Side-chain choices for a nanobody against a diatom SCP2 domain

The chemical problem at this site is how to hold on to exposed β-strands and loops where acidic, basic, polar and hydrophobic side chains sit close together. A binder has to cover the nonpolar parts without stripping water from charged groups it cannot pair with. The target is an SCP2 domain-containing protein from Bacillariophyta, the diatoms, and the binder is a nanobody (VHH). All structures and binding effects here are computed, not measured.

Target sequence: MSSTSEVFAAMSEAVAGNGGKSLQRKFKQGKVVFTINGDNVYSLDLSSPTDCKVAEGDIFDGKADLQVLCTEEVMGKMINKEIQPQQAFMKGMLKIKGKMNLAMKLTAVLAATRKKLPTSKL

Starting nanobody: EVQLVESGGGLVQAGGSLRLSCAASGFTESESLMGWYRQAPGKQRVVVASIYSPDYYYYPDSVKGRFTISRDNAKNTVYLQMNSLKPEDTAVYYCAKKGRFGKGANHWGQGTQVTVSS

Predicted complex (target, then binder):
Amino acid sequence: MSSTSEVFAAMSEAVAGNGGKSLQRKFKQGKVVFTINGDNVYSLDLSSPTDCKVAEGDIFDGKADLQVLCTEEVMGKMINKEIQPQQAFMKGMLKIKGKMNLAMKLTAVLAATRKKLPTSKL
Amino acid sequence: EVQLVESGGGLVQAGGSLRLSCAASGFTESESLMGWYRQAPGKQRVVVASIYSPDYYYYPDSVKGRFTISRDNAKNTVYLQMNSLKPEDTAVYYCAKKGRFGKGANHWGQGTQVTVSS
């Protein structure tokens, strides 16, 4: 089972270089804040055409385009494809603030992140 | 400078209720992730409620349905309403503001003791 820090380290790797450019094309722009277990905060910045990144904390000072809140368990289930983000949202396991069409594009980020995690951690 | 002051703790019988308050200054709490944490003796400090905005809040299963986080923007105050209290809720409760820029210099209050007797 992947910890929150391992997931976001993998996400950081997934958005580096050409991976970030591919995700940037799908988002066009995107400032996303993840809050895990109501405690661990990470930012995903896909708004820069040359510098997509993941960082600890809310680097957008409350101004993200999308805010996503879930437990570490739910994040793991979504990474492992045990539940879809849409199903998690409908069941109240995933809380989202922002445009739902932007939220739908999270699936691409999660898929890219999964590819950077060791199979034994899935 | 960020300052957080908790109040409202005390001794209460099981099944009772308490309301904790956190007076905040040095920022607008509606722009930050704020939360209530608790620490029982010999245990780690754990989140029991957090809030970004009125529509985005979190509770772990251990308190869901019993605890409610809210805020009063006019007073820059965040509240924790605790109902149906159990002896296992006994802890020091802390108000917190999460840090920024990947460097989570979290800001904490001094804590308020909640003791739930059986």

Numbering runs sequentially along each chain rather than by an antibody scheme. Each candidate makes one swap in the baseline, meaning the best design so far, and is compared with it.

Candidate 1. Y58V, in the binder's CDR2, is expected to reduce affinity. Neither the starting nanobody nor this variant has a reliable placement on the target, so no particular contact can be blamed. Valine offers less surface than tyrosine and has no hydroxyl, either of which might matter.

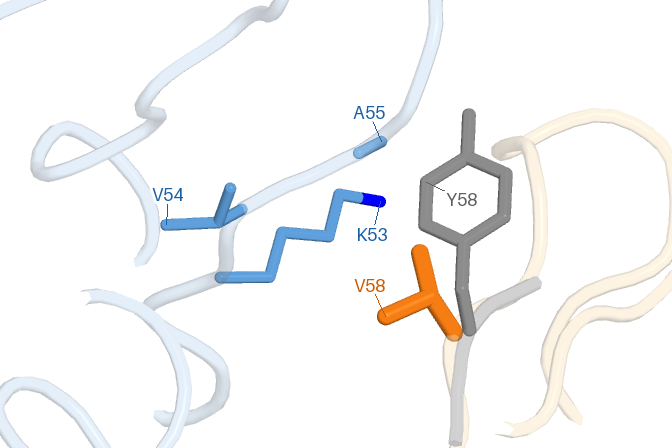
Y58V with the old binder laid onto the new pose, showing the old side chain in gray, the new one in orange, and target K53, V54 and A55 in blue. Each close-up shows one of several predicted models, with close polar atoms joined by dashes; the discussion ignores those that don't recur across predictions.

Candidate 2. With S50D, also in CDR2, predicted affinity falls. A small neutral side chain becomes a carboxylate, which is costly to bury. That is only a possible reason, since the binding geometry is uncertain both before and after the swap.

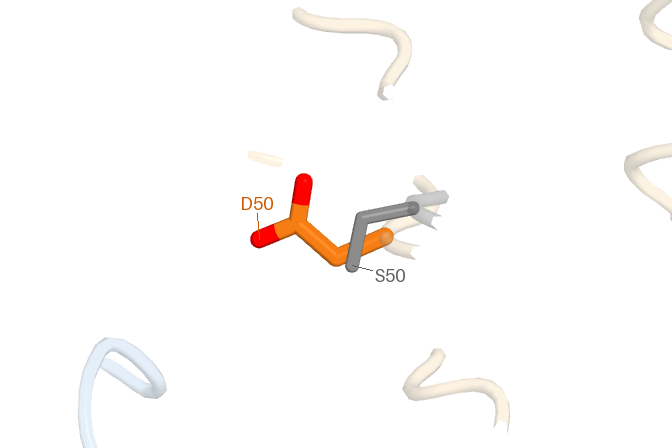
S50D with the old binder laid onto the new pose and no target residue near enough to draw.

Candidate 3. The CDR2 swap Y56R comes out behind in the prediction. It trades an aromatic ring for a long, positively charged side chain. Again there is no dependable complex to explain the result, and the starting sequence remains the baseline.

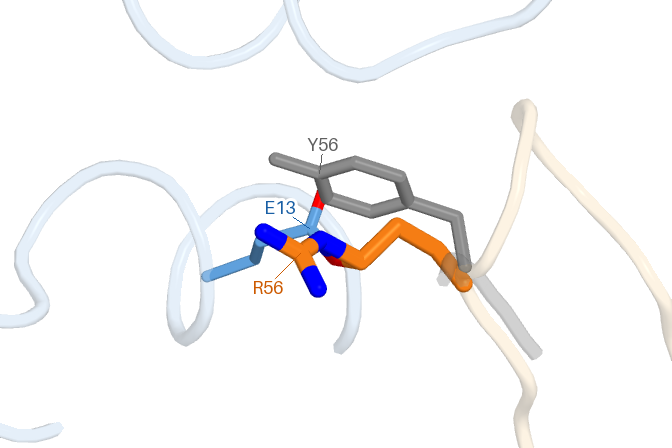
Y56R and target E13, with the old binder superimposed on the new pose.

Candidate 4. Y52R, in CDR2, is expected to give a stronger binder. The nanobody now takes up a well-defined position, with its R52 forming a salt bridge to target D58 and both hydrogen bonding to and resting against target Q67. Arginine combines reach, positive charge and hydrogen-bond donors, so it plausibly anchors the loop in a way tyrosine cannot. Y52R joins the baseline.

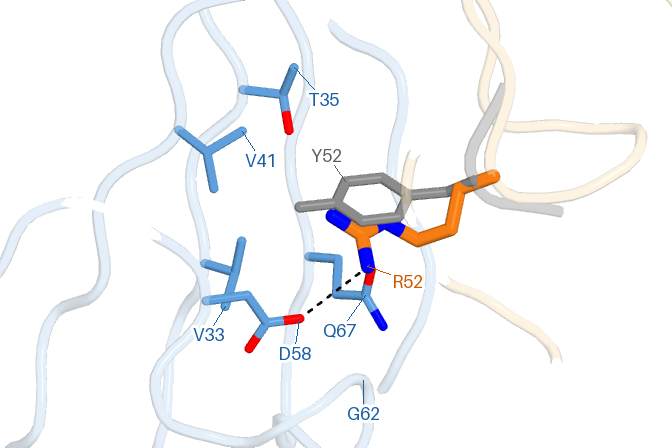
Y52R among target V33, T35, V41, D58, G62 and Q67.

Candidate 5. L33K, in CDR1, scores far below the new baseline. The leucine only grazes target T35, G38 and V41, yet with lysine the complex is no longer well defined. A likely cost is bringing a charge to a patch that has no opposite charge to receive it.

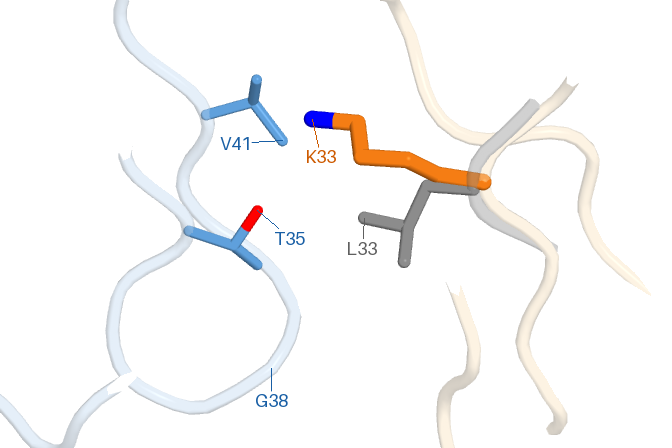
L33K laid onto the earlier design's pose, beside target T35, G38 and V41.

Candidate 6. L33Y, at the same CDR1 position, makes predicted affinity fall sharply. Leucine's light contact with target T35, G38 and V41 gives way to an uncertain binding mode. Tyrosine is neutral, so charge alone cannot account for the sensitivity here, and its rigid ring may simply fit badly.

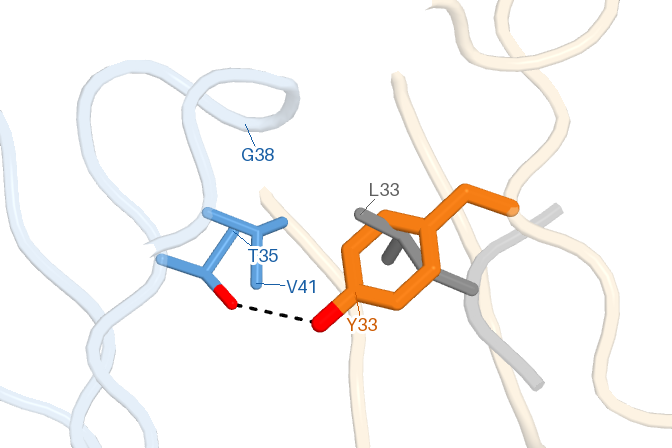
L33Y with target T35, G38 and V41.

Candidate 7. Y58Q, in CDR2, is expected to give a much weaker binder. In the baseline, the tyrosine lies against target N37, G38 and L69, while the glutamine variant has no reliable placement. A flat ring suits the exposed backbone around a glycine. Since valine also fell behind, on the starting sequence, the ring itself is probably what this position needs.

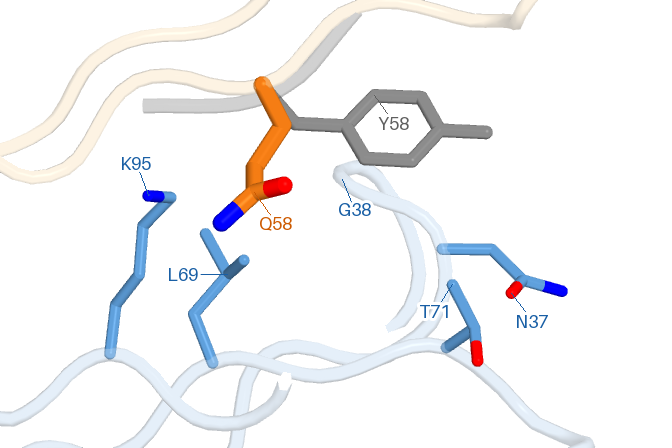
Y58Q overlaid on the earlier design's pose, with target N37, G38, L69, T71 and K95.

Candidate 8. Y57V, the neighbouring CDR2 swap, scores below the baseline. Binder Y57 rests against target K95, and with valine the arrangement of the two proteins becomes uncertain. Aromatic rings pair well with lysine's long hydrocarbon stem, which valine may be too short to cover.

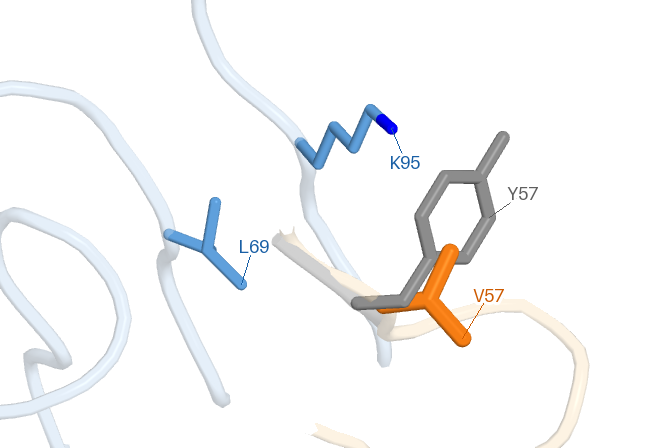
Y57V with target L69 and K95.

Candidate 9. L33W, in CDR1, comes out far behind in the prediction. Where leucine brushes target T35, G38 and V41, tryptophan leaves no trustworthy complex, so hydrophobicity alone appears insufficient. Lysine, tyrosine and tryptophan all extend farther than leucine, which suggests that the space here is limited.

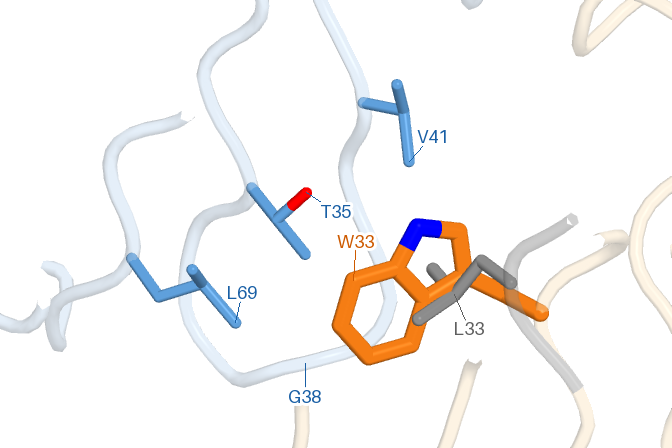
L33W near target T35, G38, V41 and L69.

Candidate 10. S50Q, in CDR2, is expected to reduce affinity greatly. The serine hydrogen bonds to the backbone of target G38, whereas the variant cannot be placed with confidence. Glutamine can make hydrogen bonds too, but its extra length probably does not fit where the two proteins approach so closely.

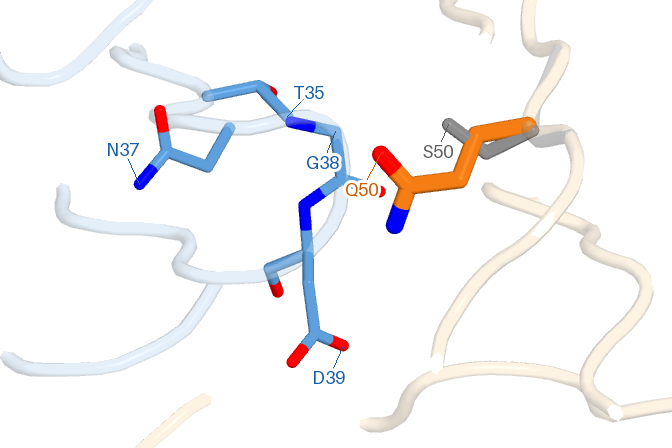
S50Q laid onto the earlier design's pose, with target T35, N37, G38 and D39.

Candidate 11. With D55A, in CDR2, predicted affinity drops steeply. The aspartate makes only glancing contact with target K95, yet the alanine variant has no settled binding mode. The contacts do not explain a loss this large. Longer-range attraction to the lysine or support for the CDR2 turn are possibilities.

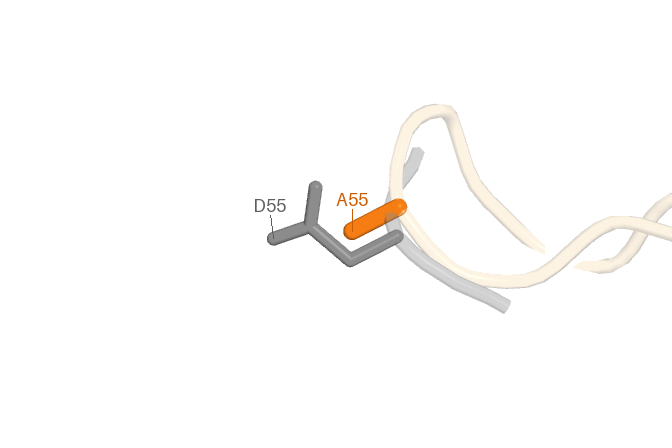
D55A, with no target residue close enough to be shown.

Candidate 12. S50R, in CDR2, scores far below the baseline. Serine's hydrogen bond to the backbone of target G38 goes, and the complex becomes poorly defined. Acidic, neutral and basic replacements have now all fallen behind serine, which points to size as the shared problem.

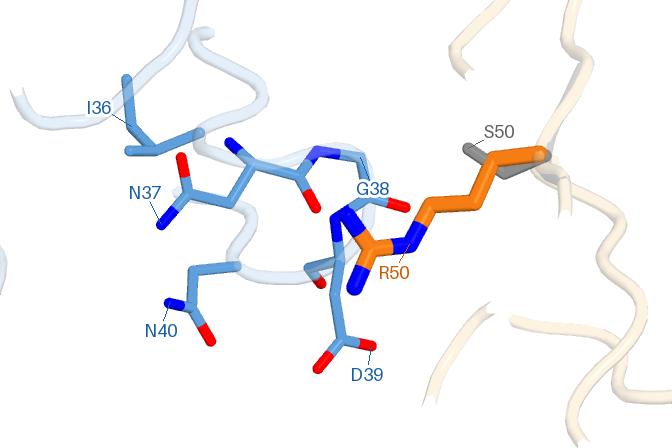
S50R superimposed on the earlier design's pose, beside target I36, N37, G38, D39 and N40.

Candidate 13. K98L, in CDR3, is expected to make a far weaker binder. The lysine forms a salt bridge with target D39, hydrogen bonds to that residue's backbone, and lies against both D39 and V41. Leucine keeps some hydrocarbon surface but can make neither polar interaction, which probably explains why the variant lacks a reliable placement.

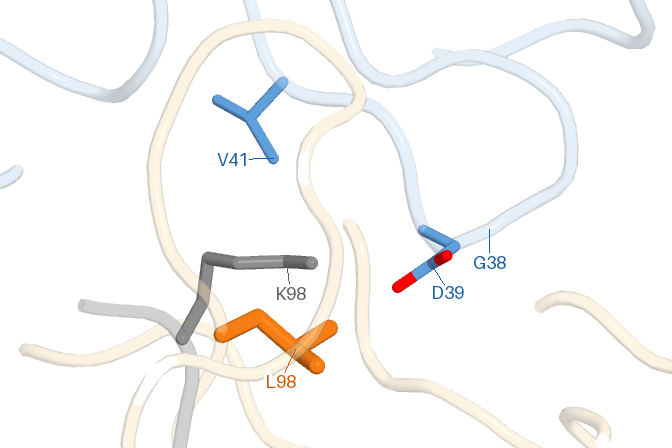
K98L laid onto the earlier design's pose, with target G38, D39 and V41.

Candidate 14. With Y56L, in CDR2, predicted affinity rises sharply. The tyrosine contacts target T35, Q67, V68 and L69, with hydrogen bonds to T35 and the backbone of V68. Leucine gives up those bonds, keeps Q67 and L69, and adds target K95, I96 and K97. Elsewhere, binder L33 settles against target T35, while binder Y58 loses its packing with target L69 and binder K98 loses its packing with target D39. Leucine seems to fit the nonpolar surface across these strands, lysine stems included, well enough to outweigh the lost bonds. That reading also suits the poorer result for charged arginine here, though the shifts elsewhere may contribute. Y56L is carried forward alongside Y52R.

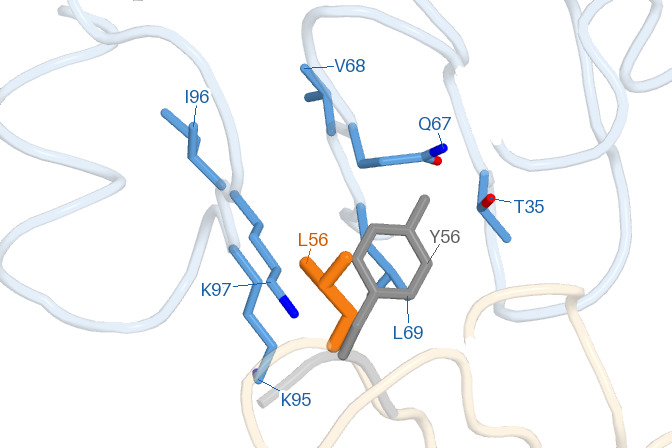
Y56L among target T35, Q67, V68, L69, K95, I96 and K97.

Candidate 15. G102L, in CDR3, comes out about level in the prediction. The glycine skims target E56 and G57, and leucine only skims E56, although binder K98 regains its packing against target D39. The added hydrophobic group apparently finds little to cover, and the baseline keeps its glycine.

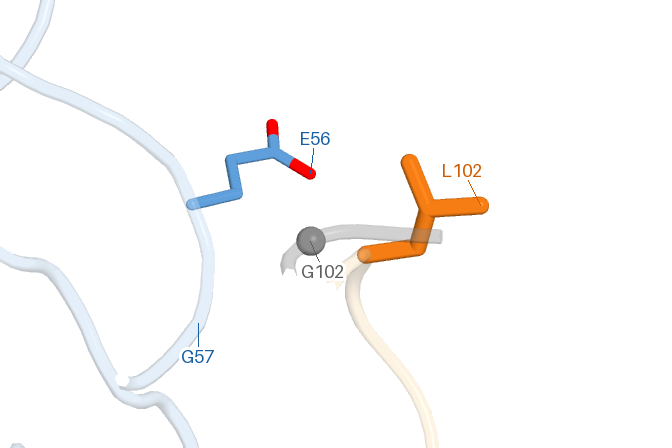
G102L with target E56 and G57.

Candidate 16. G104N, also in CDR3, is expected to enhance affinity. The glycine has no consistent contact with the target, whereas asparagine lies against target N40 and V41 and hydrogen bonds to the backbone of V41. A short amide is a good partner for exposed strand backbone, and it likely helps by extending the interface. G104N joins the baseline.

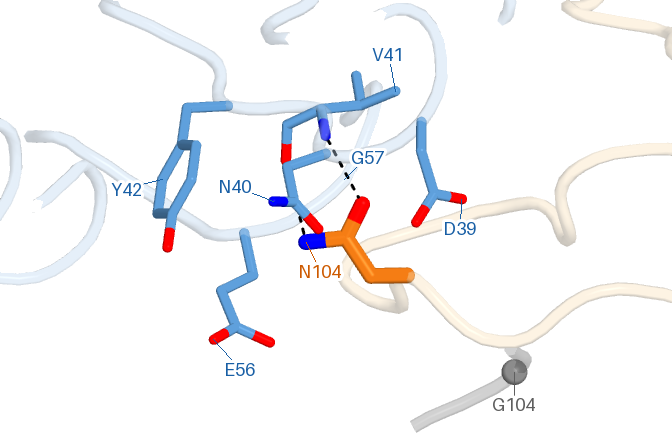
G104N with the old binder laid onto the new pose, near target D39, N40, V41, Y42, E56 and G57.

The best design overall carries Y52R, Y56L and G104N. It comes out far ahead of the starting nanobody in the prediction, and its interface is modelled with confidence.

Final nanobody: EVQLVESGGGLVQAGGSLRLSCAASGFTESESLMGWYRQAPGKQRVVVASIRSPDLYYYPDSVKGRFTISRDNAKNTVYLQMNSLKPEDTAVYYCAKKGRFGKNANHWGQGTQVTVSS

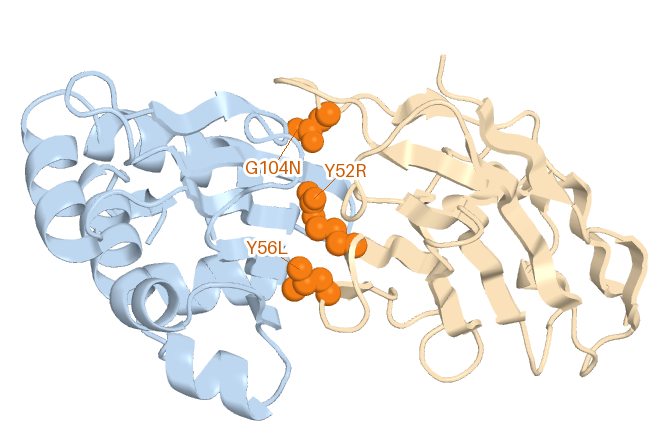
The whole final complex, with the target in pale blue, the binder in pale orange, and the side chains changed by Y52R, Y56L and G104N as orange spheres.

So what does this target want from a binder? In CDR2, the predictions favor arginine at 52, which in the final complex pairs with target D58, hydrogen bonds to T35 and rests on Q67. They favor leucine at 56, covering target Q67, L69 and K95 through I96 to K97. Around these, they prefer tyrosine at 57 against target K95, tyrosine at 58 over target N37 and G38, and a small serine at 50 to meet the G38 backbone.

In CDR3, the favored residues are lysine at 98 for target D39 and asparagine at 104 for the backbone of target V41. The modelled interface also has binder R100 and F101 engaging target D61, framework Y37 hydrogen bonding to target D39, and CDR1 E31 forming a salt bridge with target K97. Binder E29 sits near the like charge of target D61. None of these latter binder positions is varied here, so their importance is untested.

The predictions argue against larger side chains at binder positions 33 and 50, against removing the rings at 57 and 58, and against swapping the charged residues at 55 and 98 for nonpolar ones. Leucine at 102 brings no clear predicted gain. Light contact does not make a position safe to change, as binder L33 and D55 show, and position 56 suggests that a good nonpolar fit can be worth more than existing hydrogen bonds.